# Editing a nanobody against bacterial Dps

The target is Dps, the bacterial DNA starvation/stationary phase protection protein.

Target sequence: MSKHPALLEHELFNEKTTIELVALLNQSLADTLDLAYQTKQAHWNVKGPNFYGLHLLFDQLYIQLGTTVDDMAERAVALGGQALGTIRAAGSASHLEEYPLDAKQSMVHVNALIDRYSDYTSRVRHAIRKAEKLGDQDTADLYTSVSRAMDKALWMLTASQDA

Starting nanobody: EVQLVESGGGLVQPGGSLTLSCAASGFTFSDYPMAWYRQAPGKKRELVAGIASDGDTLYMDSVKGRFTISRDNAKNSVYLQMNSLRAEDTAVYYCATMYFEYDEDTDYDKPTPLWGQGTLVTVSS

The predicted pose of the binder on its target:
Amino acid sequence: MSKHPALLEHELFNEKTTIELVALLNQSLADTLDLAYQTKQAHWNVKGPNFYGLHLLFDQLYIQLGTTVDDMAERAVALGGQALGTIRAAGSASHLEEYPLDAKQSMVHVNALIDRYSDYTSRVRHAIRKAEKLGDQDTADLYTSVSRAMDKALWMLTASQDA
Amino acid sequence: EVQLVESGGGLVQPGGSLTLSCAASGFTFSDYPMAWYRQAPGKKRELVAGIASDGDTLYMDSVKGRFTISRDNAKNSVYLQMNSLRAEDTAVYYCATMYFEYDEDTDYDKPTPLWGQGTLVTVSS
């Protein structure tokens, strides 16, 4: 069931809180888009041992992040803000370390993704607390679900080390 | 203190069974995936089985159908039921997770690997 954004906008939060929540969501959106394309970069370029399994895992992780992108963007809009999801917006705003673009060996890709997913997860967990402090339990719940999905992603990535 | 403590290892004959337990303390156990690793003498530590916070499980191929990982969030414990044991399963078994530890100074959670001390499983006739 879809909710009408204008109705939600009028009744959710005051202007200051809305600005802070939307800014939080847009920062997370930028980080998520960056992580998604770093994951896809790994998917395209992985070679060597366990290629088939890693190729599929990285694409599965990329696809999952697509859902997270939509959730964050649509929440920002539902709060009365604007989603800032262009490649250039994400590239300029993302806090993630740039991916090693010349990586080839499977373990280099796995370790690079573990580092980025760990940093991203730390930022998501901080966002839970910030949304709670701002009084938006629905946004905090969104970030909580992302945090659990990322714990599972890290679990799968660490299981792939030293195949 | 933040700890993982394994128990249940021992000597068992081929074809036998053991249940390993791992008791967790000092963190919100139900939020984290848990894993069992093992290390045979002279070998690298390898993943055996994992269980996510939502209950999804993962097994290495050589133990599928013989080992079952489970968790009891009320007891802050994860278990590894090992059946049809083989000599190749002889190893020290470790419980592990990646715990995100709140850092009051930065107000961010940092990833912290957490390992138990290990419990020895010996499969021998």

The site is mostly helical. One stretch of Dps presents S118, S122, R125, H126 and R129, and another presents R148, K152, L154 and W155. Numbering is sequential along each chain, without an antibody scheme. All structures and outcomes here are computed, and none comes from an experiment. Each variant is compared with the parent, the best design so far.

## 1. Y102D

Problem: Would Y102D in CDR3 be a step backward for this binder?

Solution: Yes, predicted binding worsens sharply. Y102 lies against target R129, and with aspartate the nanobody cannot be placed reliably. An acid might seem a natural partner for arginine, but the ring's broad surface probably matters more.

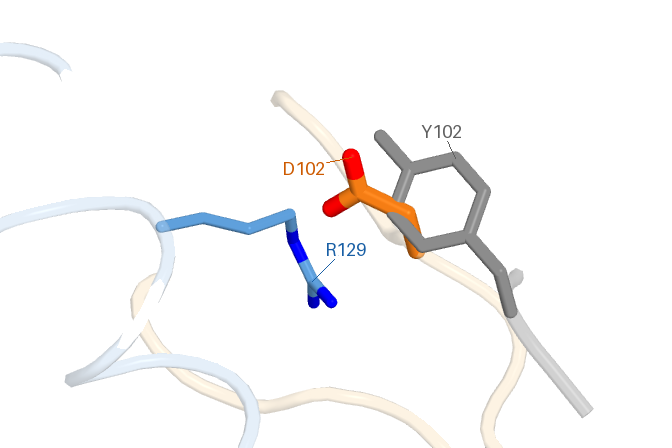
Y102D beside target R129, with the old side chain gray, the new one orange and the target's residues blue. Throughout, dashed lines are the polar contacts of just the one model drawn; some don't hold up in repeat predictions, and the text doesn't count them.

## 2. D56Y

Problem: Which direction does affinity move with D56Y in CDR2?

Solution: Steeply downward, in the prediction. D56 forms a salt bridge with target K152, which neutral tyrosine cannot do. The variant has no dependable pose, so the lost charge and the added bulk are both possible causes.

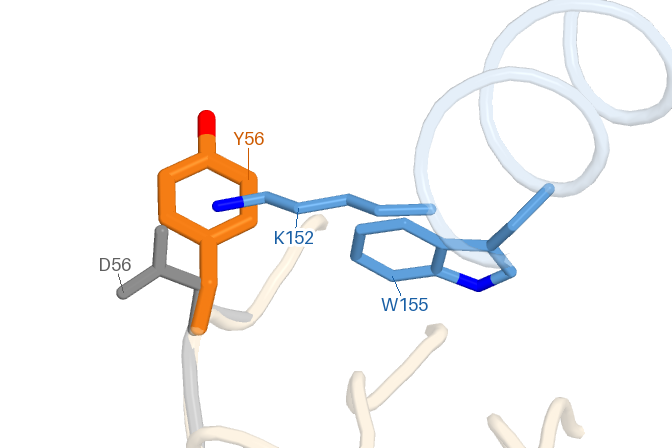
D56Y laid onto the parent's pose, near target K152 and W155.

## 3. Y108N

Problem: Evaluate Y108N in CDR3: better binder, worse binder, or equivalent?

Solution: A much worse binder is predicted, with no convincing placement on Dps. Y108 rests on target R123 and H126, and the small, polar asparagine is probably unable to cover that surface.

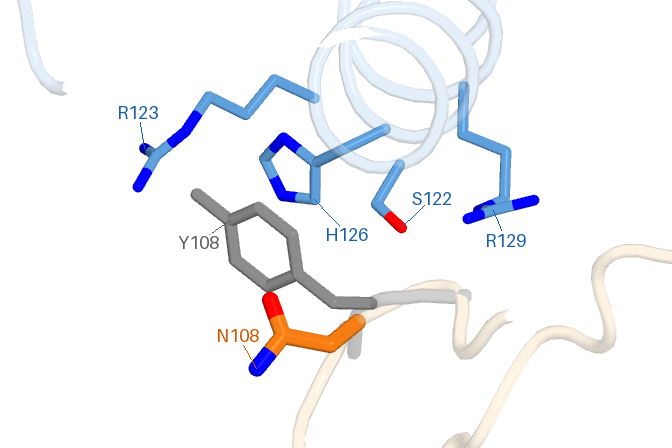
Y108N with target S122, R123, H126 and R129.

## 4. P111Y

Problem: Would P111Y in CDR3 be a step backward?

Solution: No, a predicted step forward. Proline touches target S118, while tyrosine keeps that contact and reaches target L154. The larger ring plausibly covers more of the site, including some nonpolar surface. P111Y is carried forward.

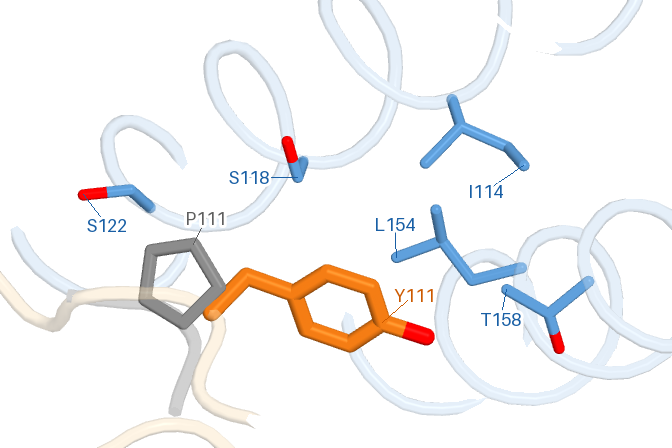
P111Y with target I114, S118, S122, L154 and T158.

## 5. D109Y

Problem: Which way does affinity move with D109Y in CDR3?

Solution: Modelled affinity falls far, and no reliable pose emerges. D109 forms salt bridges with target R125 and R129, plus a backbone hydrogen bond with target S122. A compact acid appears well suited to these arginines, whose charge tyrosine cannot balance.

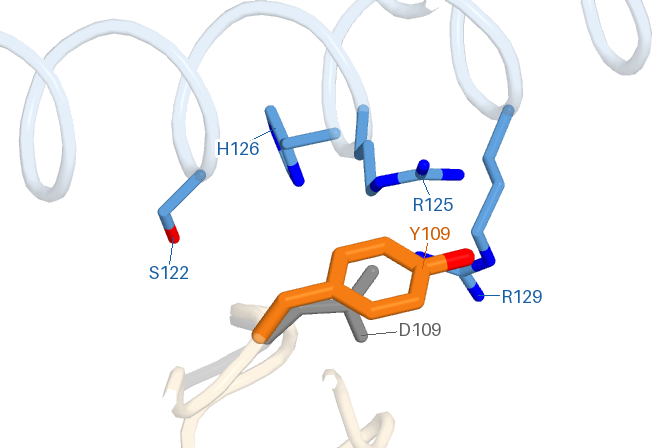
D109Y among target S122, R125, H126 and R129.

## 6. Y32Q

Problem: Evaluate Y32Q in CDR1: better, worse, or equivalent?

Solution: A better binder, by prediction. Tyrosine hydrogen-bonds to target R125, whereas glutamine only grazes it, and the nanobody shifts. Binder A35 now meets target W155, while binder Y37 hydrogen-bonds to that residue's backbone and touches target T158. Binder L47 and A52 lose their packing against target A159 and W155 respectively, and binder D54 loses its salt bridge with target K152. The benefit seems to come from the new seating more than from glutamine's own contact. Y32Q joins P111Y in the parent.

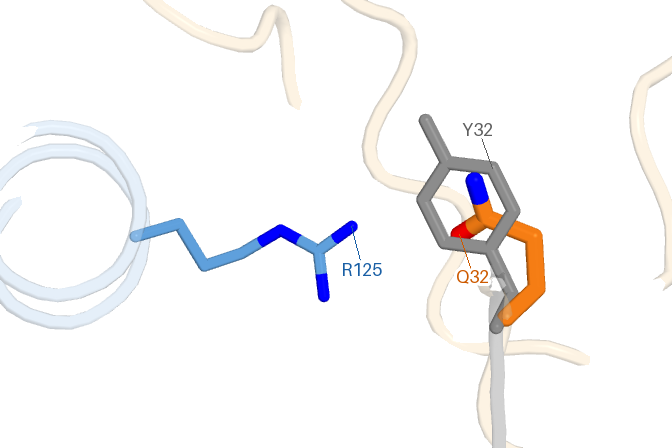
Y32Q near target R125, with the old binder laid onto the new pose.

## 7. Y102D

Problem: Would Y102D be a step backward on this parent?

Solution: Yes, computed binding again worsens greatly. The ring's contact with target R129 disappears, and aspartate finds no lasting partner. Binder S53, M60 and F100 also lose their respective contacts with target R148, M156 and L154. A nearby arginine does not guarantee a salt bridge.

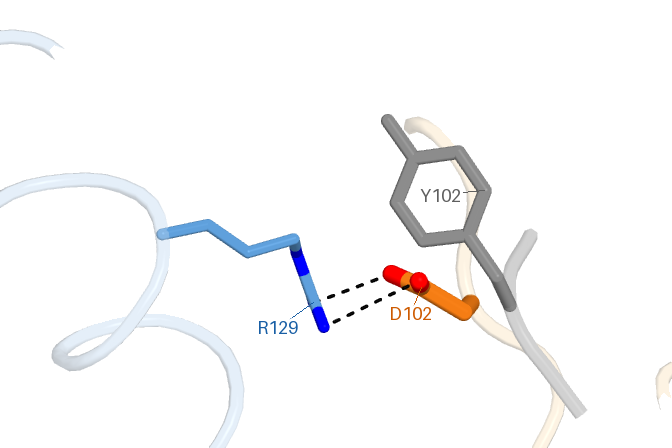
Y102D next to target R129.

## 8. M34I

Problem: Which direction does affinity move with M34I in CDR1?

Solution: Downward, as modelled. Both side chains only brush target W155, and binder M98 gains a contact with that tryptophan. These contacts do not explain the decline.

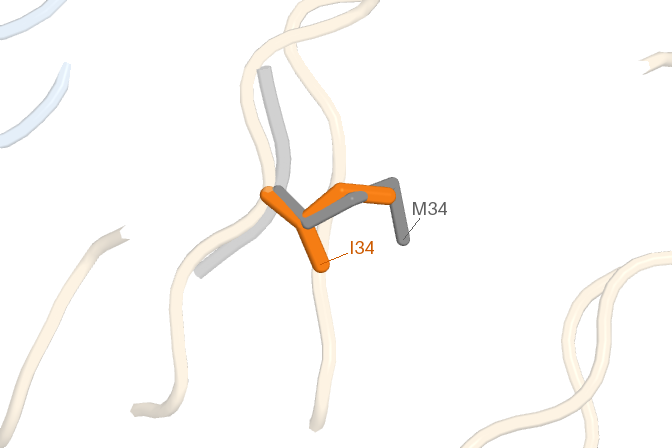
M34I, with no target residue close enough to draw.

## 9. A52F

Problem: Evaluate A52F in CDR2: better, worse, or equivalent?

Solution: A far worse binder is expected. Alanine scarcely reaches target R148, D151 and W155, while phenylalanine presses against them, and binder M98 gains target W155. However, binder S53 loses its hydrogen bond to target R148, binder D54 stops packing against that arginine, and binder M60 leaves target M156. The ring may be making its contacts by displacing better ones.

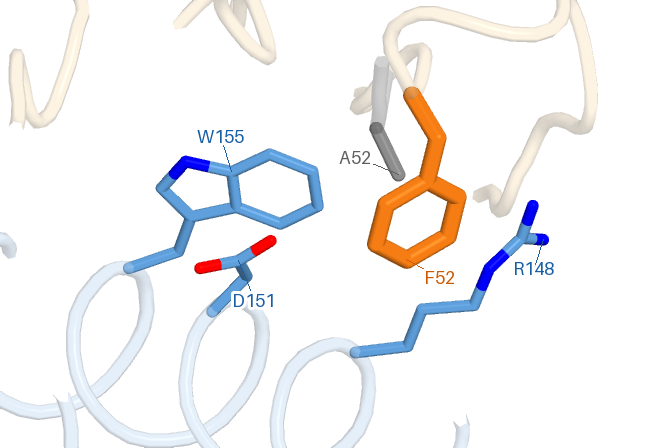
A52F with target R148, D151 and W155.

## 10. Y108K

Problem: Would Y108K set this binder back?

Solution: Yes, predicted binding drops severely, leaving no trustworthy pose. Lysine removes the ring that lies on target R123 and H126, and its positive charge is probably unwelcome among the arginines of Dps.

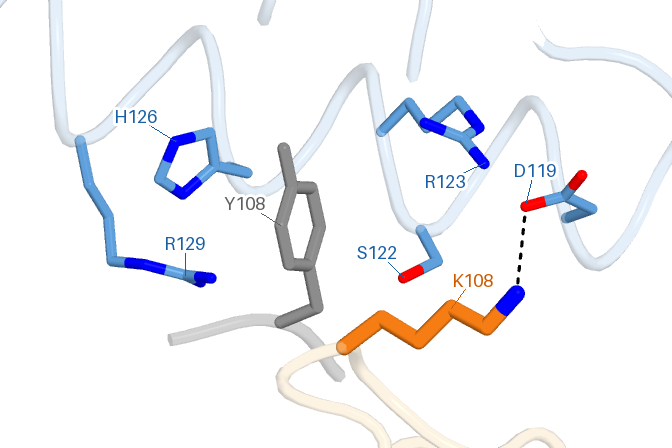
Y108K with target D119, S122, R123, H126 and R129.

## 11. L58E

Problem: Where does affinity go with L58E in CDR2?

Solution: Downward, in the prediction. Glutamate keeps leucine's contacts with target K152 and W155 and adds a salt bridge to the lysine. Yet binder S53 loses its hydrogen bond to target R148, and binder M60 loses target M156. The new charge pair apparently fails to repay those losses or the cost of putting an acid against tryptophan.

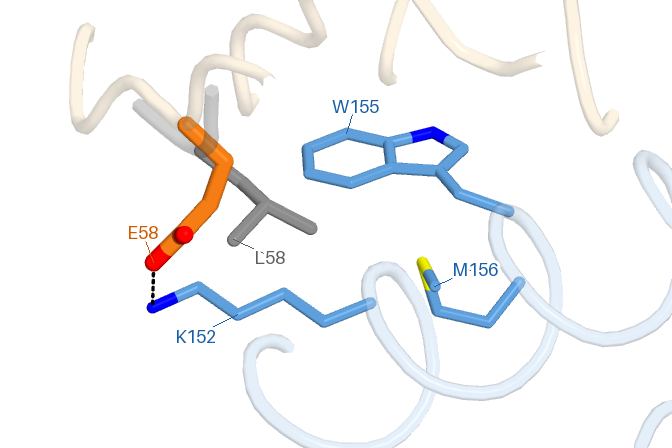
L58E beside target K152, W155 and M156.

## 12. L58R

Problem: Evaluate L58R: better, worse, or equivalent?

Solution: A worse binder, as computed. Arginine keeps target W155 but trades target K152 for M156, perhaps through charge repulsion. Binder L47 and Y111 pick up target A159 and L154 respectively, while binder S53 and D54 release target R148. With either charge faring worse, this position seems to prefer a nonpolar side chain.

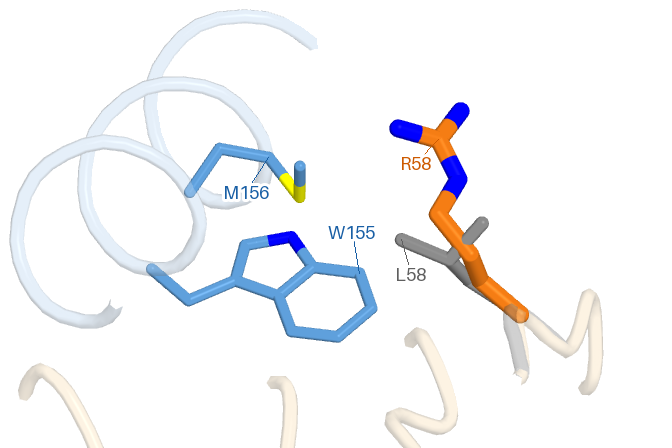
L58R near target W155 and M156, with the old binder laid onto the new pose.

## 13. F100M

Problem: Would F100M in CDR3 be a step backward?

Solution: Yes, a large one in predicted binding. F100 nestles among target S118, T121, S122, R125 and L154, linking both helical stretches. Methionine retains only target R125. Hydrophobic character alone seems insufficient without the ring's broad, rigid shape.

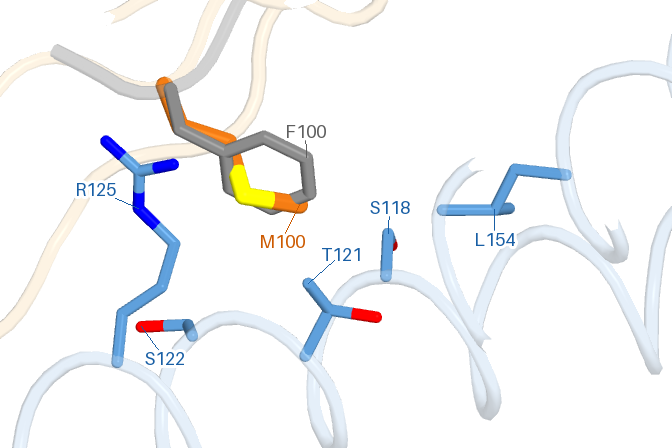
F100M with target S118, T121, S122, R125 and L154.

## 14. Y108D

Problem: Which direction does affinity move with Y108D?

Solution: Predicted affinity moves downward. Tyrosine's packing against target R123 and H126 gives way to glancing contact with target H126 and R129, though binder D109 gains packing against target S122. An acid may suit this basic patch better than lysine does, but every replacement tried suggests that the ring matters.

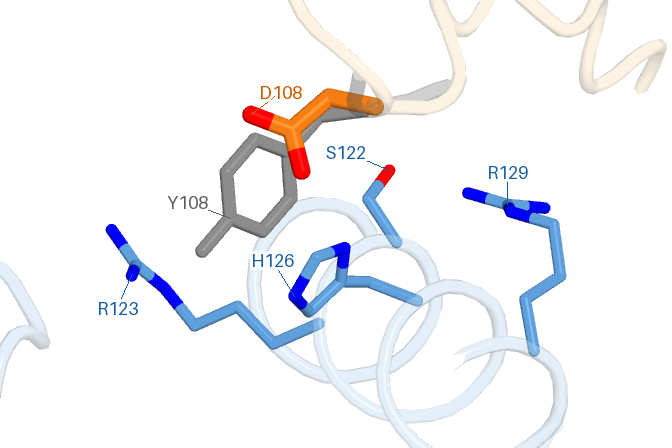
Y108D near target S122, R123, H126 and R129.

## 15. F100T

Problem: Evaluate F100T: better, worse, or equivalent?

Solution: A much worse binder is predicted. Of phenylalanine's broad footprint, threonine keeps only a faint touch on target R125. Binder Y111 gains target T121 and S122, while binder M98 loses target L154. As with methionine, the ring's space probably goes poorly filled.

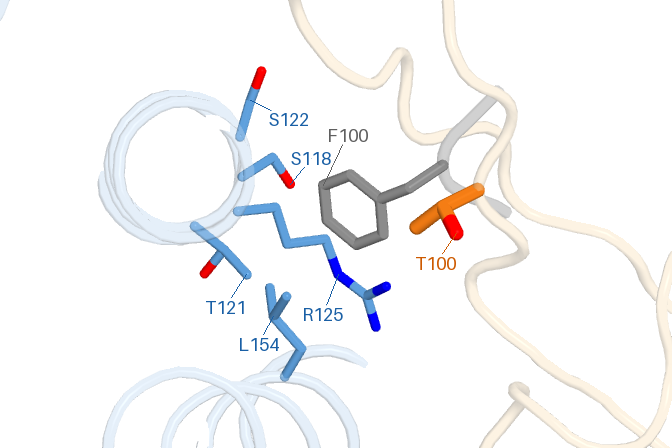
F100T among target S118, T121, S122, R125 and L154.

## 16. D107T

Problem: Would D107T in CDR3 be a step backward?

Solution: No, predicted binding more or less stands still. Aspartate touches and hydrogen-bonds to target H126. Threonine keeps the hydrogen bond and adds a backbone one with target R129, suggesting that the charge is dispensable here. The parent retains D107.

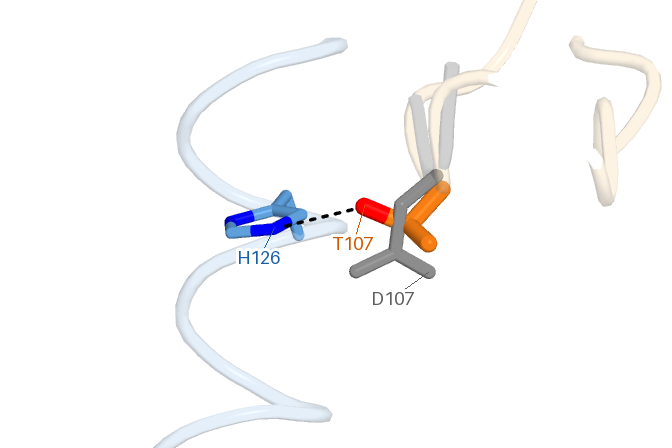
D107T beside target H126.

## 17. P113L

Problem: Which way does affinity move with P113L in CDR3?

Solution: Downward, as modelled. Neither residue makes lasting contact with Dps, but the packing of binder A35 against target W155 vanishes, as do the links from binder Y37 to target W155 and T158. Binder D31 gains a salt bridge with target R148, and binder L47 and A52 regain target A159 and W155 respectively. This partly reverses the changes seen with Y32Q, so proline may support the loop shape behind that seating.

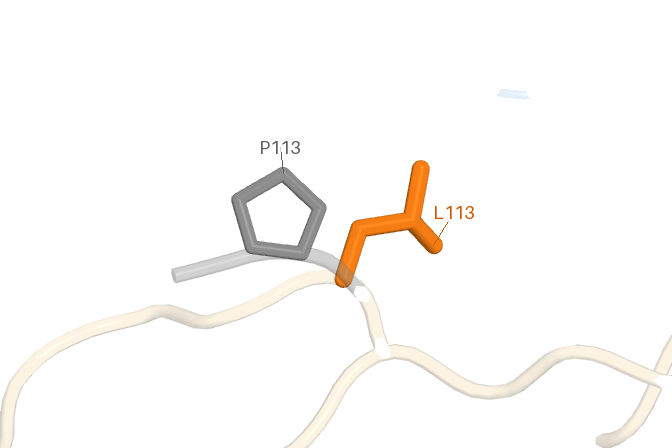
P113L, with no target residue near enough to show.

## What Dps wants from a binder

The best design carries P111Y and Y32Q. It is predicted to bind far better than the starting nanobody, with moderate confidence in the modelled interface.

Final sequence: EVQLVESGGGLVQPGGSLTLSCAASGFTFSDQPMAWYRQAPGKKRELVAGIASDGDTLYMDSVKGRFTISRDNAKNSVYLQMNSLRAEDTAVYYCATMYFEYDEDTDYDKYTPLWGQGTLVTVSS

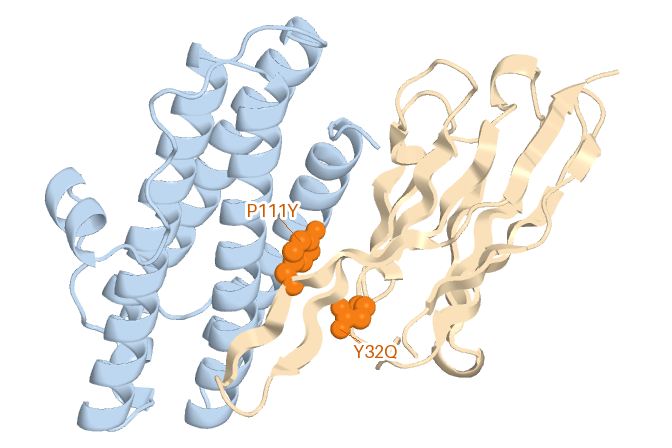
The final complex, with Dps pale blue, the nanobody pale orange and the side chains that differ from the start as orange spheres.

The predictions favor aromatic rings in CDR3: F100 between the helical stretches, Y102 on target R129, Y108 on target R123 and H126, and Y111 on target S118. They favor acids where salt bridges are already in place, with binder D109 facing target R125 and R129 and binder D56 facing target K152. Binder position 107 accepts either aspartate or threonine as a hydrogen-bonding partner.

Around target W155, the preferred binder has nonpolar L58, small A52 and the seating that comes with Q32, which brings A35 and Y37 into contact. It also keeps M34 and P113, although they make little or no direct contact.

The predictions disfavor removing the CDR3 rings, replacing D56 or D109 with tyrosine, putting a charge at 58 or placing a bulky ring at 52. Several weaker variants gain a local contact while losing the hydrogen bond from binder S53 to target R148, so an edit is best judged across the whole interface.